A largely helical protein surface poses a mixed chemical problem: a binder must cover nonpolar side chains while accommodating the charges and backbone groups between them. On this ABM domain-containing protein from the Rhizobium/Agrobacterium group, the site placed P25, L31 and L35 among the charged E29 and K36, with H43 on a strand. The binder was a nanobody, numbered sequentially along its chain. All structures and outcomes described here were computed, and none was measured.

Target sequence: MSITVVVSIKGTSVEKIREVATARPDLSEALGTLLKKHGVISHKRYHNGDDILDIDEWESEEGFQNFLTEARPLIDELARLRGSETPTDKVWFPL

Starting nanobody: QVQLVESGGGLVQPGGSLRLSCAASGFTDDILFMAWFRQAPGKEREGVSWLNSILGLETYVDSVKDRFTISRHNANNTVYLQMNMLKPEDTAIYYCAARDVRRVRGSLYDRDYWGQGTQVTVSS

A model of the two together, with the target as the first chain:
């Protein structure tokens, strides 16, 4: 069953994300690769100036949880490089 | 196979513009990562611009920021590099690169592909 995951990343900006991605393209590629590996369907990103909101569609909750497990070191390093809080997640199920 | 074929290089005056094209063939869907690299005479190959389709990111090295634009035309699987305000320092062979990432029967396969390059010469 597909799911929606709402990801909140506080304390960062689009420009900071792009700076990190330019300095460390290997990390951005690794993250994208793990998303694909575990069955992300789509990734949409929004900002409000200070914070980032992602609305992600996943093939399954199991895939999402397996992604989190494998990607933990990468997620933490990206947060460190951005100087931002670790992302928080909220899982939503279709009606 | 995926094949990448660059075109659009040439000789241009400083301040001029060129549009490089990278035609990709033989892929079935989702090339997640496309990039442009360049190699000037006597220098190492360097990244210029990256397109990360799964994350929705277009990024550029500082030396080309605001002058170069990477884009993708999904209908024909072509990636472009629009190069404006060209400088002699931009003279190089430009390479298109792609990383193809696929899931097949629960397994992940990835492979990098490179074009043969297209020469850009900016001379006063």
């Amino acid at each position: 069953m597909s799911i929606t995951v709402v990801v909140s990343i506080k304390g960062t900006s689009v420009e900071k994300i792009r700076e990190v991605a330019t300095a460390r393209p290997d990390l951005s590629e690794a993250l994208g690769t793990l998303l694909k590996k575990h069955g992300v369907i789509s990734h949409k990103r929004y900002h409000n100036g200070d914070d980032i909101l992602d609305i992600d569609e996943w093939e399954s909750e199991e895939g999402f949880q397996n992604f989190l497990t494998e990607a933990r070191p990468l997620i933490d390093e990206l947060a460190r490089l951005r100087g931002s809080e670790t992302p928080t997640d909220k899982v939503w199920f279709p009606l | 196979q995926v094949q990448l074929v660059e075109s659009g290089g040439g000789l241009v005056q400083p301040g001029g513009s060129l549009r490089l094209s990278c035609a990709a063939s033989g892929f079935t869907d989702d090339i997640l990562f496309m990039a442009w690299f360049r190699q000037a005479p006597g220098k190492e190959r360097e990244g210029v611009s990256w397109l990360n389709s799964i994350l929705g990111l277009e990024t550029y090295v500082d030396s080309v920021k605001d002058r170069f634009t990477i884009s993708r035309h999904n209908a024909n699987n072509t990636v472009y590099l629009q190069m404006n305000m060209l400088k002699p320092e931009d003279t190089a062979i430009y390479y298109c690169a792609a990383r193809d990432v696929r899931r097949v029967r629960g397994s992940l396969y990835d492979r990098d592909y490179w074009g043969q390059g297209t020469q850009v010469t900016v001379s006063s």

Each variant was compared with the parent sequence, the best design up to that point.

## Variant 1: position 59

Mutating T to S at position 59, in CDR2, lowered predicted affinity. Threonine had rested against the target's R18, whereas serine lay against A21 and T22. Although the binder's E58 gained a salt bridge to R18, its R103 lost contact with the target's K36. Threonine's methyl group may have supplied useful nonpolar surface.

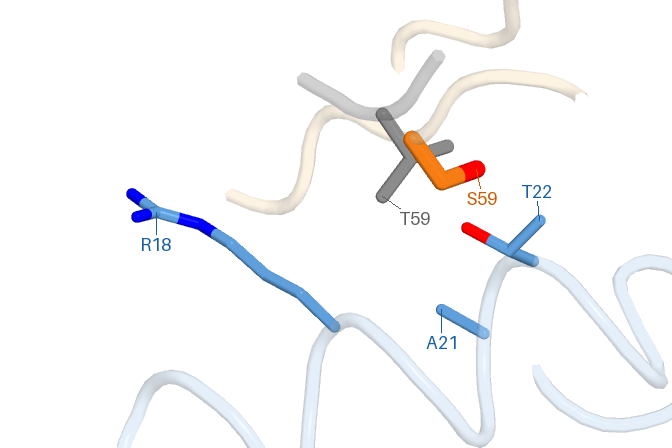
T to S at position 59 near target R18, A21 and T22, with the old side chain gray, the new one orange and target residues blue. Here and below, any dashes link polar atoms that lie close in one sampled model; the text follows the consensus of the predictions, so the two can differ.

## Variant 2: position 54

With I to W at position 54, in CDR2, computed binding went down sharply. Isoleucine had fitted against the target's G32, K36 and V40, but the variant yielded no reliable binding arrangement. The large indole ring was plausibly too bulky for this spot.

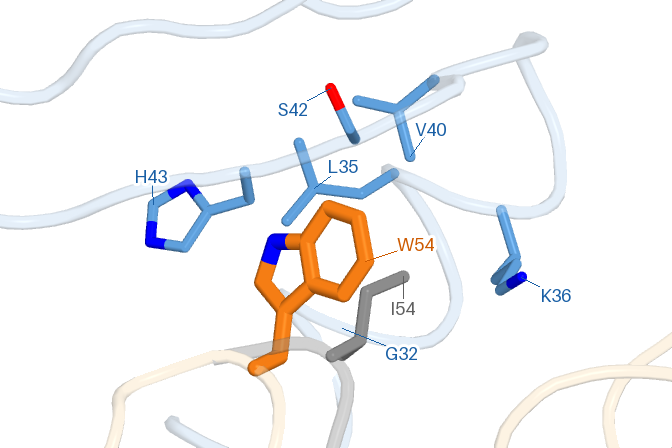
I to W at position 54, with target G32, L35, K36, V40, S42 and H43.

## Variant 3: positions 32 and 99

L to F at position 32 (CDR1) and R to N at position 99 (CDR3) were together predicted to be advantageous. Phenylalanine lay against the target's K36, as leucine had, while asparagine only grazed E29, formerly arginine's salt-bridge partner. The binder's V104 gained packing against target A30, T33 and L34, although W50, I54 and R103 each gave up some contact. Neither mutation could be credited alone, and both entered the parent sequence.

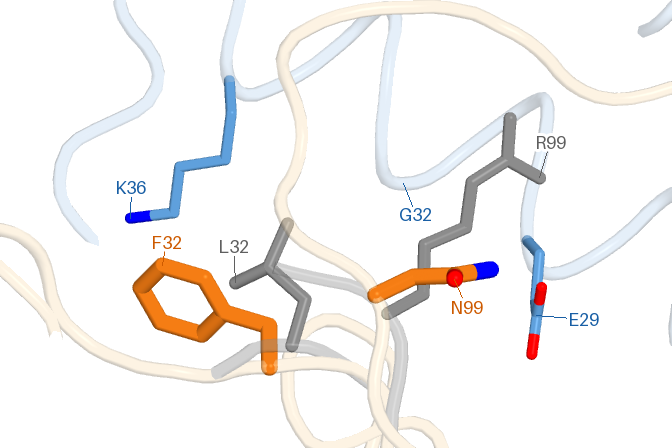
L to F at position 32 and R to N at position 99, with target E29, G32 and K36.

## Variant 4: positions 32 and 108

F to I at position 32, combined with L to V at position 108 in CDR3, was predicted to be tolerated, with little change. Isoleucine made no lasting replacement for phenylalanine's contact with target K36. Valine kept the packing that leucine now made against target P25 and D26, and the binder's W50 returned to P25. The pair was not retained.

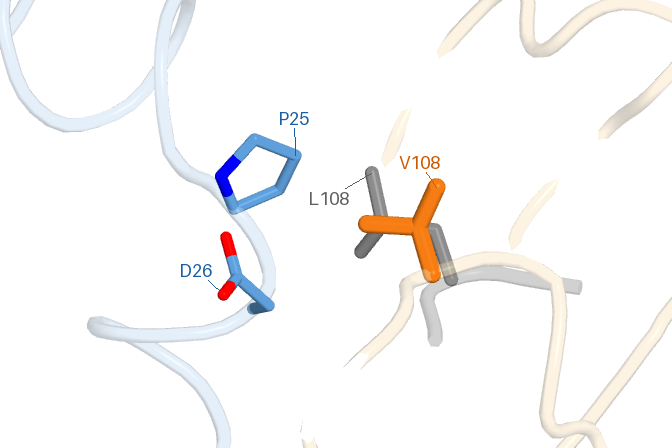
L to V at position 108, with target P25 and D26.

## Variant 5: positions 52 and 99

Predicted affinity fell steeply with N to A at position 52, in CDR2, and N to L at position 99. No dependable model of the complex emerged. N52 had hydrogen-bonded to the backbone of target S28, which alanine's side chain cannot do, and leucine offered nothing polar to target E29. Either change could have been responsible.

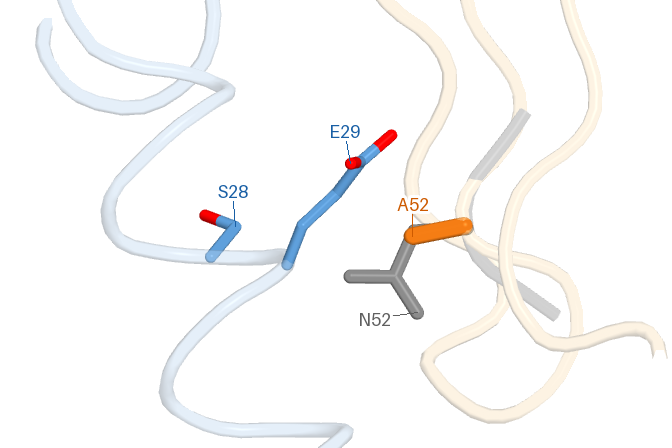
N to A at position 52, laid onto the earlier design's pose, with target S28 and E29.

## Variant 6: position 99

N to H at position 99 was predicted to be damaging. Both residues merely brushed target E29, but the binder's F32 and I54 lost target K36, and its V104 lost A30. New contacts, from binder I54 to L35 and from the V101 backbone to T33, apparently did not compensate. The ring may have shifted the surrounding loops.

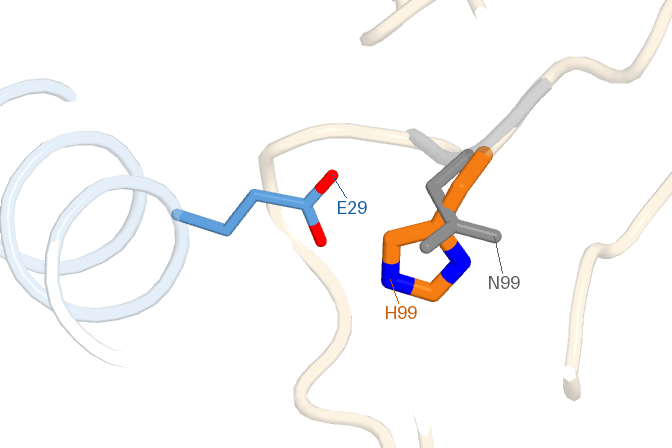
N to H at position 99, with target E29.

## Variant 7: positions 33 and 104

F to H at position 33 (CDR1) with V to Y at position 104 (CDR3) gave much lower predicted affinity. Histidine kept phenylalanine's packing on target E29 and G32, adding hydrogen bonds to T33 and the E29 backbone. Tyrosine retained only A30 from valine's patch of target A30, T33 and L34. Lost packing or the cost of burying a polar ring may have outweighed the new bonds.

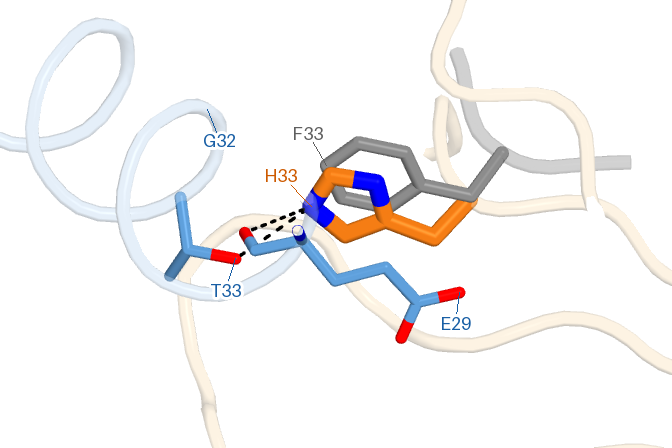
F to H at position 33, with target E29, G32 and T33.

## Variant 8: positions 54 and 56

Computed binding went down for I to L at position 54 with G to D at position 56, both in CDR2. Leucine touched target G32 and K36 just as isoleucine had, and neither glycine nor aspartate engaged the target consistently. The contacts did not explain the loss.

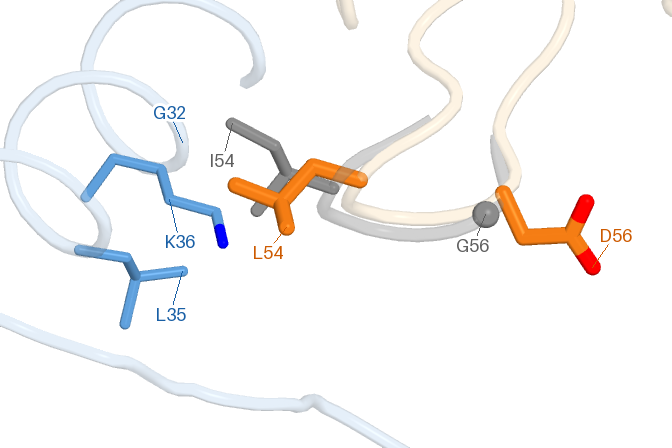
I to L at position 54 and G to D at position 56, with target G32, L35 and K36.

## Variant 9: position 59

T to F at position 59 left predicted affinity essentially unchanged. Threonine by then rested on target T22, and phenylalanine reached both T22 and P25. The position evidently had room for a ring but drew no clear benefit from it, and threonine stayed.

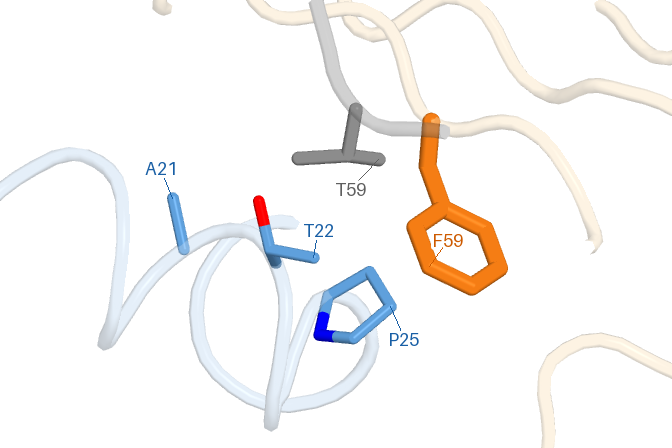
T to F at position 59, with target A21, T22 and P25.

## Variant 10: position 52

N to D at position 52 was predicted to be severely damaging. The hydrogen bond to the target's S28 backbone disappeared, leaving only glancing contact with S28 and E29, though the binder's N99 gained a hydrogen bond to E29. Aspartate resembles asparagine in shape but lacks its donor group, and its charge may also have been repelled by E29.

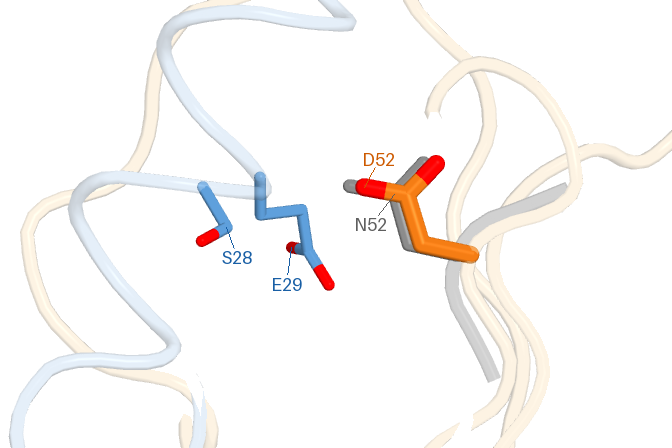
N to D at position 52, with target S28 and E29.

## Variant 11: position 55

After L to I at position 55, in CDR2, predicted affinity was lower. Leucine had spanned target S28, L31 and H43, while isoleucine reached only H43. Branching closer to the backbone probably gave the wrong shape to fill this space.

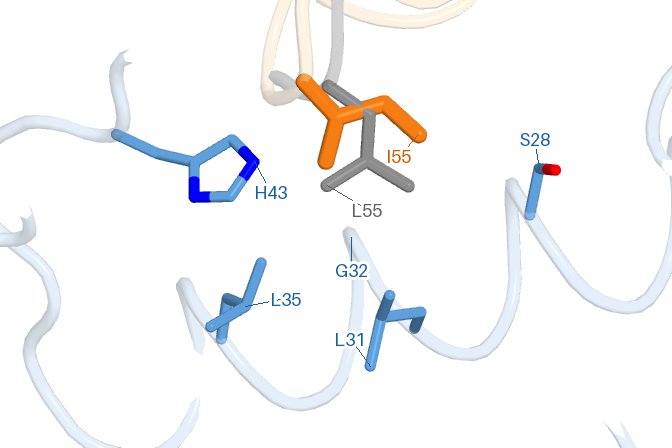
L to I at position 55, with target S28, L31, G32, L35 and H43.

## Variant 12: position 52

Changing N to G at position 52 sent computed binding far down. Glycine made no persistent contact in place of the bond to target S28, and the binder's I54 slipped off G32 and onto H43. Together with the aspartate result, this suggested that asparagine's amide anchored the loop.

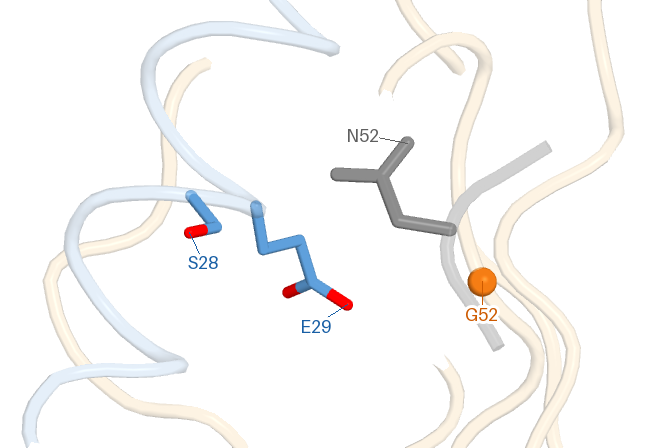
N to G at position 52, with target S28 and E29.

## Variant 13: position 32

On its own, F to I at position 32 reduced predicted affinity. Both side chains touched target K36, and the binder's I54 regained V40. A flat ring may cover lysine's hydrocarbon stem better. If so, valine at position 108 possibly offset this cost in variant 4.

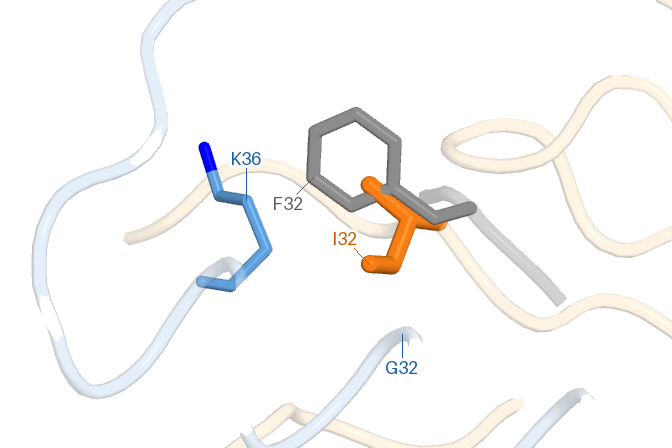
F to I at position 32, with target G32 and K36.

## Variant 14: positions 108 and 111

L to F at position 108 and R to N at position 111, both in CDR3, produced a large fall in predicted affinity. Phenylalanine kept target P25 but lost D26, and asparagine abandoned the salt bridge that R111 had formed with target E29. The binder's R105 paired with E29 instead. Losing the R111 bridge was a plausible cause, but the mutations were not tested separately.

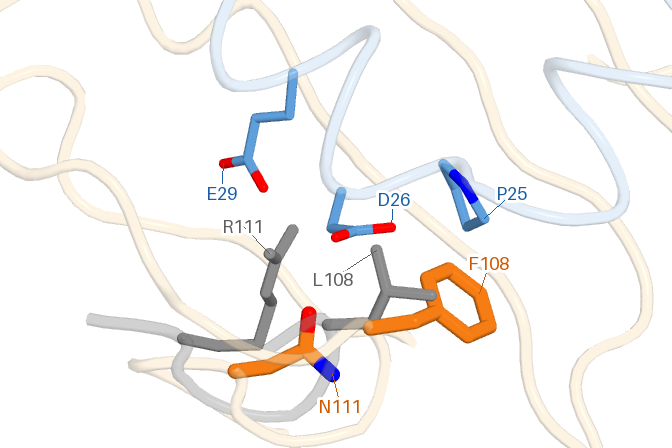
L to F at position 108 and R to N at position 111, with target P25, D26 and E29.

## Variant 15: position 108

With L to R at position 108, predicted affinity rose. Arginine packed against target P25 and gave up leucine's contact with D26. Meanwhile the binder's W50 regained P25, I54 reached L35, and N99 hydrogen-bonded to E29. Positive charge may have suited this acidic neighborhood, although R108 gained no salt bridge. The mutation joined the parent sequence.

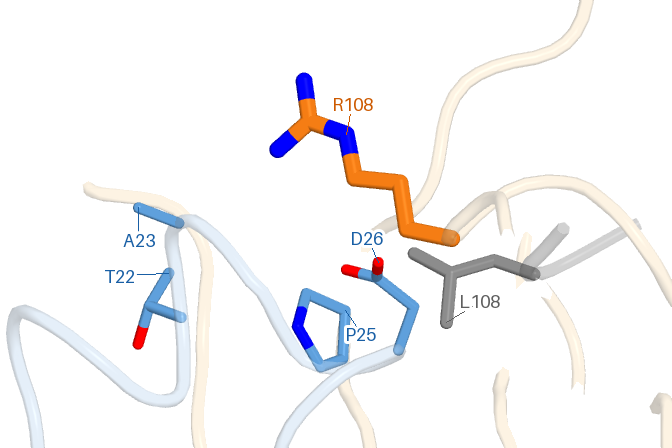
L to R at position 108, with target T22, A23, P25 and D26.

## Variant 16: positions 54 and 56

I to V at position 54 with G to N at position 56 gave higher predicted affinity. The smaller valine preserved isoleucine's packing on target G32, L35 and K36. Asparagine hydrogen-bonded to the backbone of target H43, where glycine had made no stable contact. That bond was an appealing explanation, though its contribution was not isolated. Both mutations were kept.

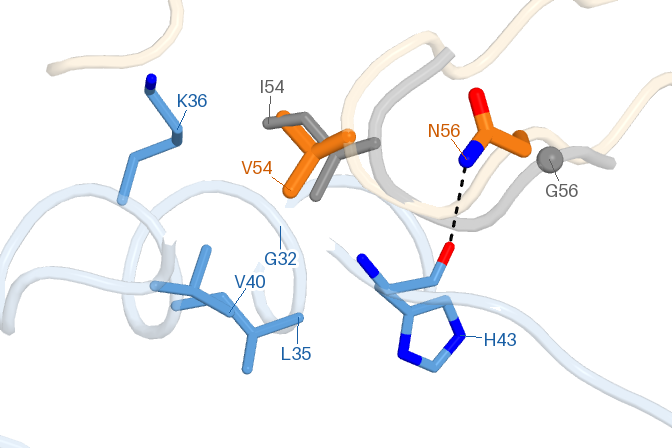
I to V at position 54 and G to N at position 56, with target G32, L35, K36, V40 and H43.

## What the site favored

Variant 16 was the best design overall, with a confidently modelled interface and far higher predicted affinity than the start. It carried the new residues F32, V54, N56, N99 and R108.

Final nanobody: QVQLVESGGGLVQPGGSLRLSCAASGFTDDIFFMAWFRQAPGKEREGVSWLNSVLNLETYVDSVKDRFTISRHNANNTVYLQMNMLKPEDTAIYYCAANDVRRVRGSRYDRDYWGQGTQVTVSS

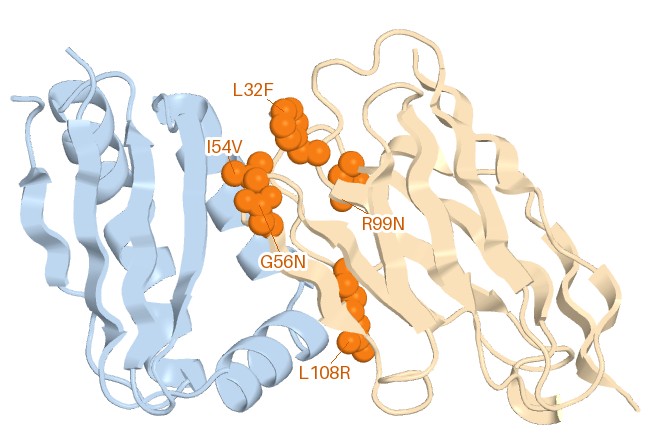
The final complex, with the target pale blue, the binder pale orange and side chains that differ from the start as orange spheres.

The predictions favored a CDR2 that combined backbone recognition with closely fitted nonpolar groups. Binder N52, bonded to target S28, had the clearest support, alongside L55 against S28, L31 and H43. A compact aliphatic residue at position 54, covering target G32, L35 and K36, worked well in combination with N56 bonded to H43.

Elsewhere, the favored binder placed aromatic F32 on target K36 and F33 on E29 and G32, with V104 against T33. Its W50 and R108 covered target P25, while N99 and R111 supplied polar and charged partners for E29.

The predictions argued against replacing the binder's N52, and against tryptophan at 54, isoleucine at 55 or alone at 32, serine at 59 and histidine at 99. Changes to F33, V104 and R111 also warranted caution, although each was examined only alongside another mutation.